User: A phenylalanine sits between two prolines in the tail of my target, bacterial phosphoribosyl-ATP diphosphatase. How does this 80-residue minibinder meet it?

Target: MNDHQKKVKEFMAVFGQSAPESFSPEVFPGILRVSLIEEEAKEFRAAVAAQDWVEVVDAICDLLYVTYGAAVALGVDIEPFFSEVHRSNMSKLDKGRPIYRADGKVIKSSDWSPPDILGLLADQTDVPFPSLP

Starting binder: MTKEELMEKVTEMVDNPENIVDISKEVIKKADDKDKAFKKLFETAREVLSEKGLSDEEIFRHLKIIYVLWRLALAQLAAE

Computed backbone of the complex, before any changes:
Amino acid sequence: MNDHQKKVKEFMAVFGQSAPESFSPEVFPGILRVSLIEEEAKEFRAAVAAQDWVEVVDAICDLLYVTYGAAVALGVDIEPFFSEVHRSNMSKLDKGRPIYRADGKVIKSSDWSPPDILGLLADQTDVPFPSLP
Amino acid sequence: MTKEELMEKVTEMVDNPENIVDISKEVIKKADDKDKAFKKLFETAREVLSEKGLSDEEIFRHLKIIYVLWRLALAQLAAE
């Protein structure tokens, strides 16, 4: 877990906010977390529109803070997911061309691959059953 | 659901991971006890995966993926 998420986790623990140790979508406070991100996105937009560059920098940090807060509330260490998203994004830079099906759907012809989010979630998930054979 | 029906659905999950959420919803809707239903599904999936020559670690990782998607199916049904 990187230092940013650790600091946000510390904050959430001090203020009694849910911080599960593993992937826990059943207890994720979806309404709250959407609201927090939307609020900071509005403040970022307003700061840019006003050209208030001090407030723009503050709003960037606040967006990071509430976004790491969503990861903490979900019970995921976001760092390996971010690295996988970066790997996926960088794989788009190869000179491969899209290949199209007859119905127009893009078929990959390049080295690009999507991020393995599901596999990383599984790596951070505990099965509820005791030792399986 | 019969053992034969469960085996057929689990084989489909293993062979077609994109169908796991929809199949999980079908199993959940028929179950009186969702935890028991998942336990039977999980044990059956281990048996099916064992026949594919995977290592124990690979089998366990596949089982974790099925569990993640089972939990997504539960959450989606609860929101309907």

Expert: That residue, the target's Phe129, lies against Phe38, Lys39 and Phe42 of binder helix 3. Binder helix 4 runs along the target's tail, its helix around Leu118, and its loop from Phe23 to Glu26. All structures and binding changes here are computed, not measured, with a prediction model scoring each variant's interface.

User: Binder Arg46 hydrogen-bonds to the backbone of target Pro133, and binder Leu69 touches target Leu118. What does Arg46Leu+Leu69Tyr do?

Expert: It is predicted to weaken binding, so the start remains the baseline, the design to beat. The binder cannot be placed reliably, leaving no contacts to explain why.

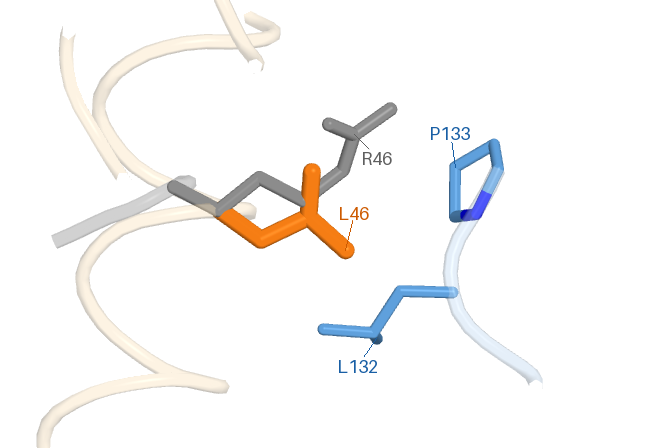
Arg46Leu is shown near target Leu132 and Pro133, with the old side chain gray, the new one orange and target residues blue. Throughout, dashed lines are the polar contacts of just the one model drawn; the text follows the consensus of the predictions, so the two can differ.

User: What about Phe42Leu, where the ring touches the target's Val127, Phe129 and Leu132?

Expert: This variant is a far better predicted binder and becomes the baseline. Leu42 touches only Phe129, which binder Phe38 and Lys39 now leave. However, binder Arg46 gains a hydrogen bond to the target's Pro130 backbone, and binder Asp56 and Phe60 reach Leu132 and Phe129 respectively. The smaller side chain may let the tail settle differently against the two helices.

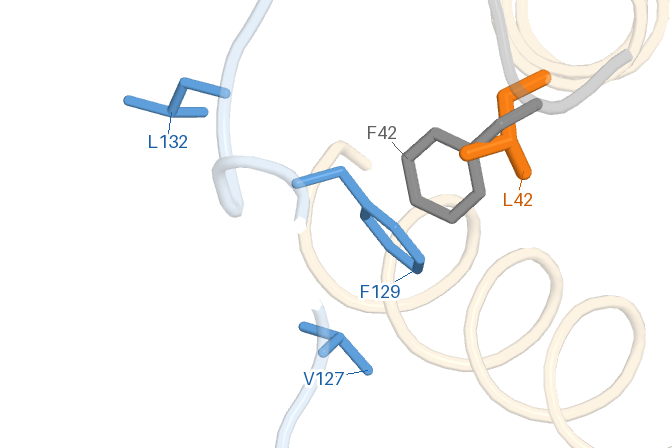
Phe42Leu is shown with target Val127, Phe129 and Leu132.

User: On binder helix 4, Arg61 forms a salt bridge with target Asp123, while Val68 contacts target Leu118, Ala122 and Thr125. How does Arg61Lys+Val68Ile fare?

Expert: It is inferior by the score. Lys61 keeps the bridge and Ile68 adds target Leu121, but the three tail contacts just gained disappear. Even conservative substitutions may shift the fit, though neither can be blamed alone.

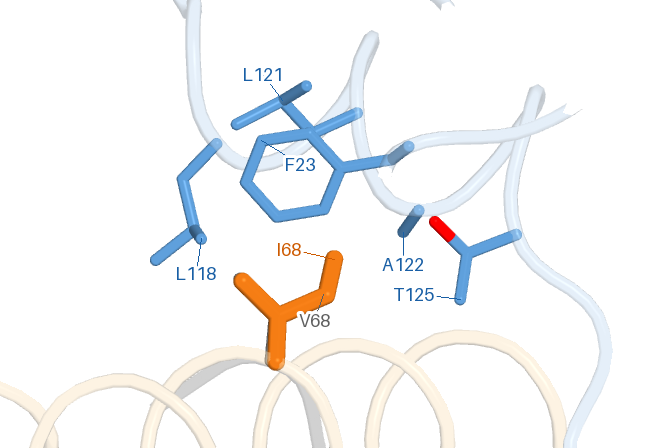
Val68Ile is shown among target Leu118, Leu121, Ala122 and Thr125.

User: Binder Tyr67 lies against target Thr125, Val127, Pro128 and Phe129. What happens with Tyr67Phe?

Expert: The variant is predicted to bind far more weakly. The ring trades Phe129 for target Asp126, and the same three tail contacts go. The hydroxyl may help position the tail, although no hydrogen bond from it is evident.

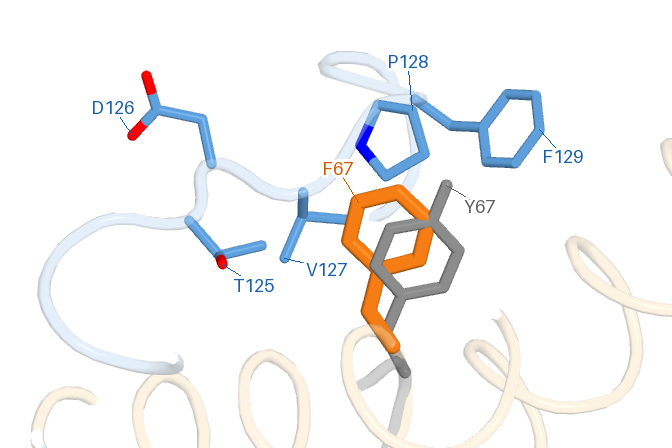
Tyr67Phe is shown along target Thr125 through Phe129.

User: And Arg46Gln+Leu63Gln? Binder Arg46 holds the backbone of target Pro130 and touches Pro133, while binder Leu63 meets target Phe129.

Expert: That pair makes a much poorer predicted binder. Gln46 has no lasting contact, and Gln63 only grazes target Val127. Losing both a hydrogen bond and a hydrophobic partner probably loosens the tail.

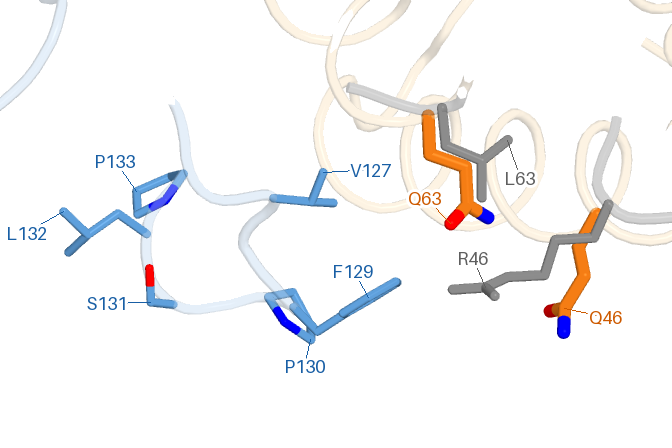
Arg46Gln+Leu63Gln is shown with target Val127, Phe129, Pro130 and Pro133.

User: Binder Lys64 rests on target Val127 and Phe129. Binder Arg71 bonds to the target's Phe23 backbone, touches Pro25 and pairs with Glu26. What of Lys64Arg+Arg71Gln?

Expert: It is predicted to weaken binding greatly. Arg64 moves to target Ala122, while neutral Gln71 keeps the hydrogen bond but loses the salt bridge. Either the lost tail packing or the lost charge could be responsible.

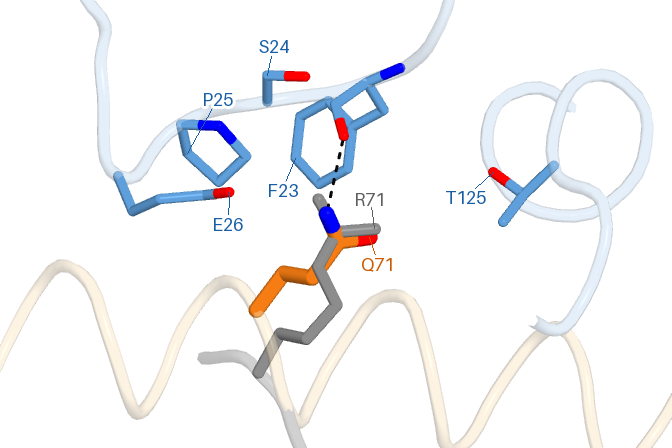
Arg71Gln is shown beside target Phe23, Pro25 and Glu26.

User: What does Leu69Tyr do alone, at the binder's contact with target Leu118?

Expert: By the score, it is inferior to the baseline. Tyr69 still touches Leu118, so the contacts don't explain the result.

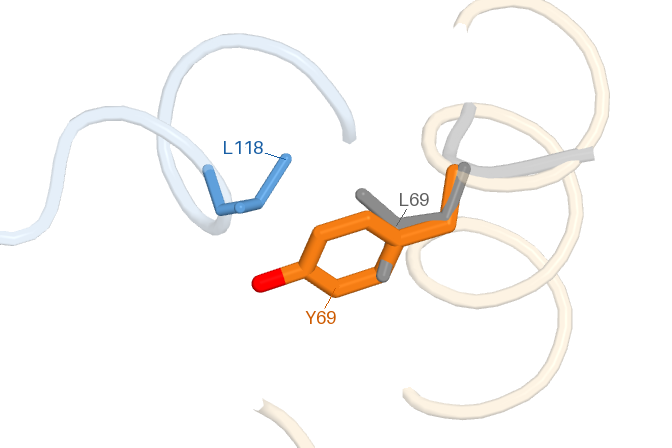
Leu69Tyr is shown next to target Leu118.

User: How about Arg46Ser, replacing the arginine that reaches target Pro130 and Pro133?

Expert: Binding is predicted to weaken sharply. Ser46 only brushes Pro133, and binder Asp56 and Phe60 lose tail contacts too. This single substitution suggests that arginine's reach and hydrogen bonding help hold the tail in place.

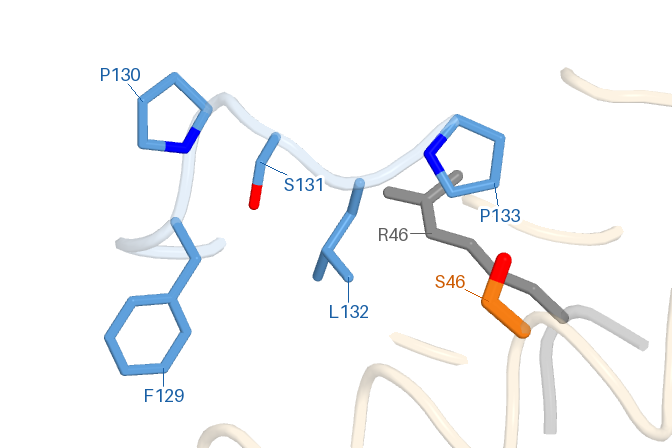
Arg46Ser is shown with target Phe129 through Pro133.

User: Binder Lys64 contacts target Val127 and Phe129, and its neighbor Ile65 contacts target Leu118. What follows from Lys64Ser+Ile65Thr?

Expert: The result is a far poorer predicted binder, with no trustworthy placement on the target. Short polar side chains plausibly offer too little hydrophobic surface, but their separate effects are unknown.

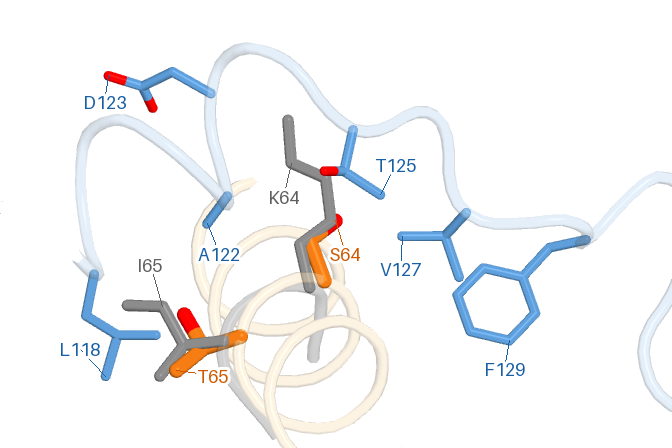
Lys64Ser+Ile65Thr is shown near target Leu118, Ala122, Val127 and Phe129.

User: What does Tyr67Leu do to the ring's footprint on target Thr125, Val127, Pro128 and Phe129?

Expert: The variant is far inferior by the score, and Leu67 retains only Thr125. Together with the phenylalanine result, this suggests the site favors both tyrosine's broad ring and its hydroxyl.

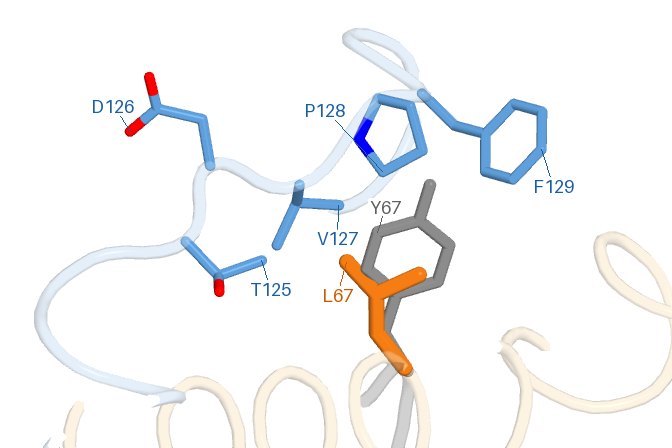
Tyr67Leu is shown against target Thr125 through Phe129.

User: And Arg61Met, at the binder's salt bridge to target Asp123?

Expert: This one is predicted to bind much more weakly. Met61 merely skims target Ala122 and Asp123, and the tail contacts rearrange. Methionine is long but uncharged, so the missing bridge is a likely cause.

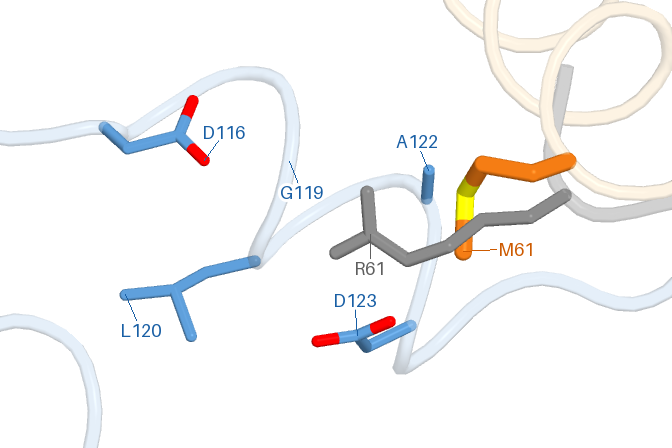
Arg61Met is shown with target Asp116, Ala122 and Asp123.

User: Binder Leu69 touches target Leu118, whereas binder Ala75 has no consistent partner. How does Leu69Ala+Ala75Val compare?

Expert: It is predicted to strengthen binding, and both substitutions join Phe42Leu in the baseline. Ala69 hardly reaches Leu118, while Val75 meets target Glu26. Binder Ile65 adds target Gly119 and Ala122, and binder Val68 adds target Phe23, though binder Lys64 and Arg71 let go of target Phe129 and Pro25. Helix 4 may sit more snugly, but the credit cannot be divided.

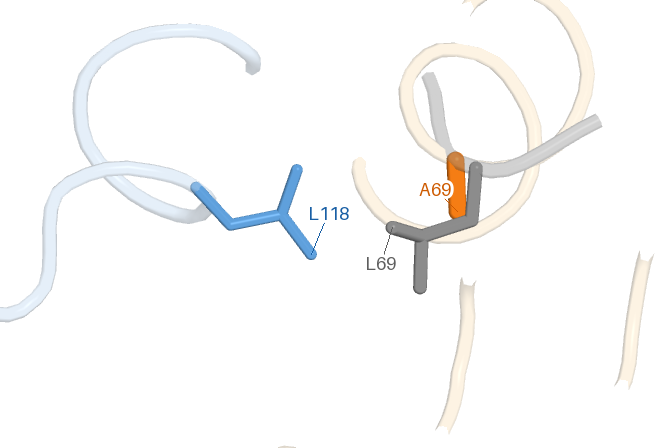
Leu69Ala is shown beside target Leu118.

User: What about Arg71Lys+Val75Arg? Both binder positions contact target Glu26, and Arg71 also bonds to the target's Phe23 backbone.

Expert: Against the new baseline, it is a much poorer predicted binder. Lys71 keeps the salt bridge without the backbone bond, and Arg75 lies against target Pro25 and Glu26. Arginine's branched tip at 71 may serve two partners better than lysine can, although added bulk at 75 could also matter.

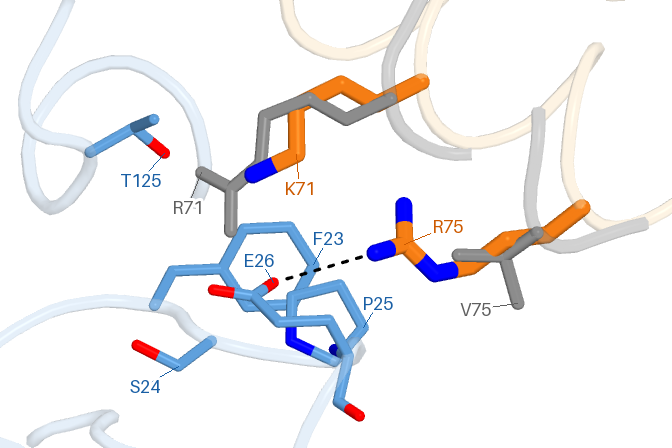
Arg71Lys+Val75Arg is shown with target Phe23, Pro25 and Glu26.

User: Binder Arg46 now bonds to the backbones of target Pro130 and Ser131. Binder Phe60 touches both, plus target Val127 and Phe129. What does Arg46Glu+Phe60Tyr give?

Expert: It is predicted to bind more weakly. Glu46 touches only target Leu132, and Tyr60 shifts to Phe129, Ser131 and Leu132. Glutamate cannot donate arginine's hydrogen bonds, which may contribute.

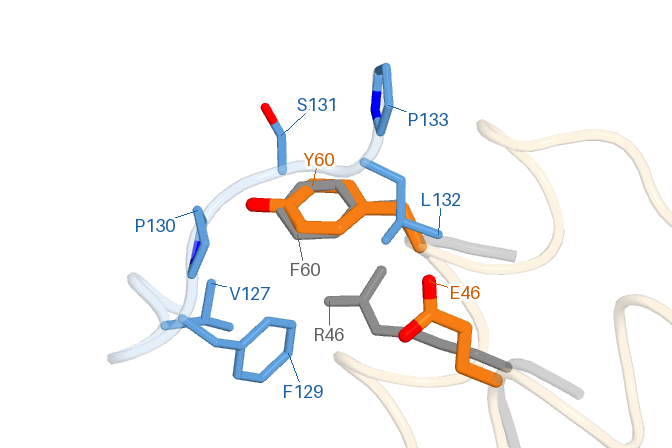
Arg46Glu+Phe60Tyr is shown near target Val127 and Phe129 through Pro133.

User: And Phe60Lys alone, against that same stretch of tail?

Expert: It is inferior by the score. Lys60 finds no stable partner, and binder Asp56 loses target Leu132. This largely nonpolar stretch probably suits a phenyl ring better than a flexible, charged chain.

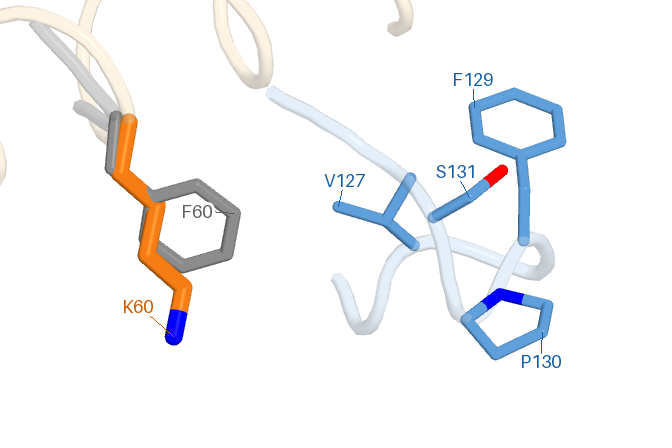
Phe60Lys is shown with target Val127, Phe129, Pro130 and Ser131.

User: With binder Arg46 on the tail's backbone and Lys64 on target Ala122 and Val127, how does Arg46Met+Lys64His do?

Expert: It is predicted to weaken binding substantially. His64 gains hydrogen bonds to the backbones of target Ala122 and Thr125, but Met46 only touches target Leu132. The new bonds may not compensate for arginine's, though histidine could carry its own cost.

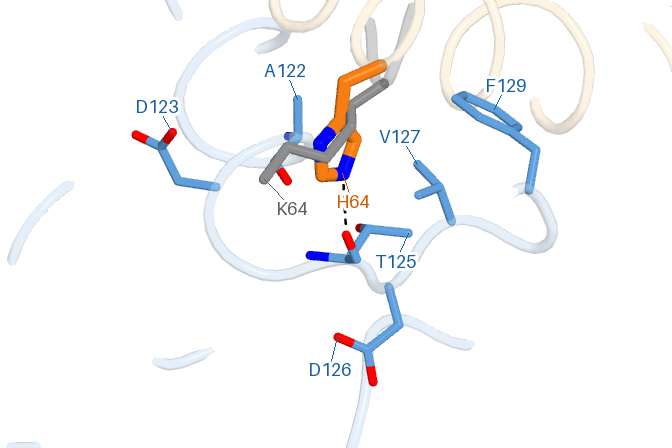
Lys64His is shown among target Ala122, Thr125 and Val127.

User: Lys40 on binder helix 3 makes no persistent target contact. What does Lys40Glu change?

Expert: Predicted binding is essentially unchanged, and the baseline stays. Glu40 also lacks a partner, which probably explains the tolerance, although binder Val68 loses target Phe23.

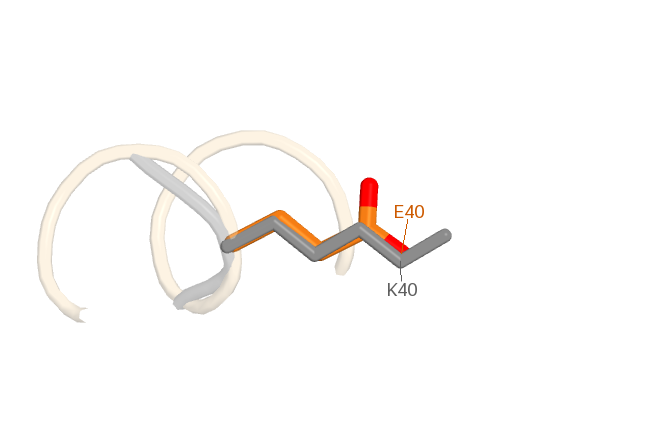
Lys40Glu is shown with no target residue close enough to draw.

User: Which design ranks highest overall?

Expert: The variant carrying Phe42Leu+Leu69Ala+Ala75Val, which is predicted to bind far more tightly than the start and has a confidently modelled interface.

Its sequence: MTKEELMEKVTEMVDNPENIVDISKEVIKKADDKDKAFKKLLETAREVLSEKGLSDEEIFRHLKIIYVAWRLALVQLAAE

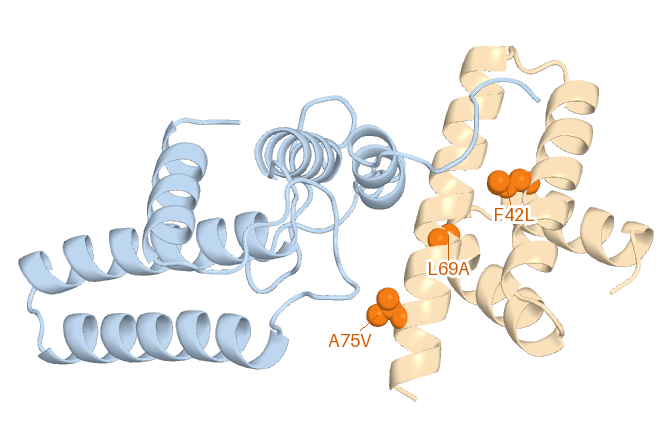
The final complex is shown with the target pale blue, the binder pale orange and Phe42Leu+Leu69Ala+Ala75Val as orange spheres.

User: What does this target want from a binder?

Expert: Around the target's Val127 and Phe129, the predictions favor a hydrophobic bed of binder Leu42, Phe60, Leu63 and Tyr67, with Arg46 donating hydrogen bonds to the tail's backbone. Shape appears to matter, since leucine outranks phenylalanine at 42, while tyrosine outranks both at 67.

Along the target's helix, they favor binder Arg61 pairing with target Asp116 and Asp123, and nonpolar packing from binder Ile65, Val68 and the long stem of Lys64. At the target's Phe23 and Glu26, they favor binder Arg71, which supplies both a backbone bond and a salt bridge. Small Ala69 and nonpolar Val75 are favored as a pair, and the evidence for binder positions 63, 64, 65, 68 and 71 likewise comes only from paired substitutions.

The predictions argue against shortening the binder's Arg46, neutralizing Arg61, putting lysine at 60 or tyrosine at 69, and assuming that a similar side chain or an extra contact means a better fit.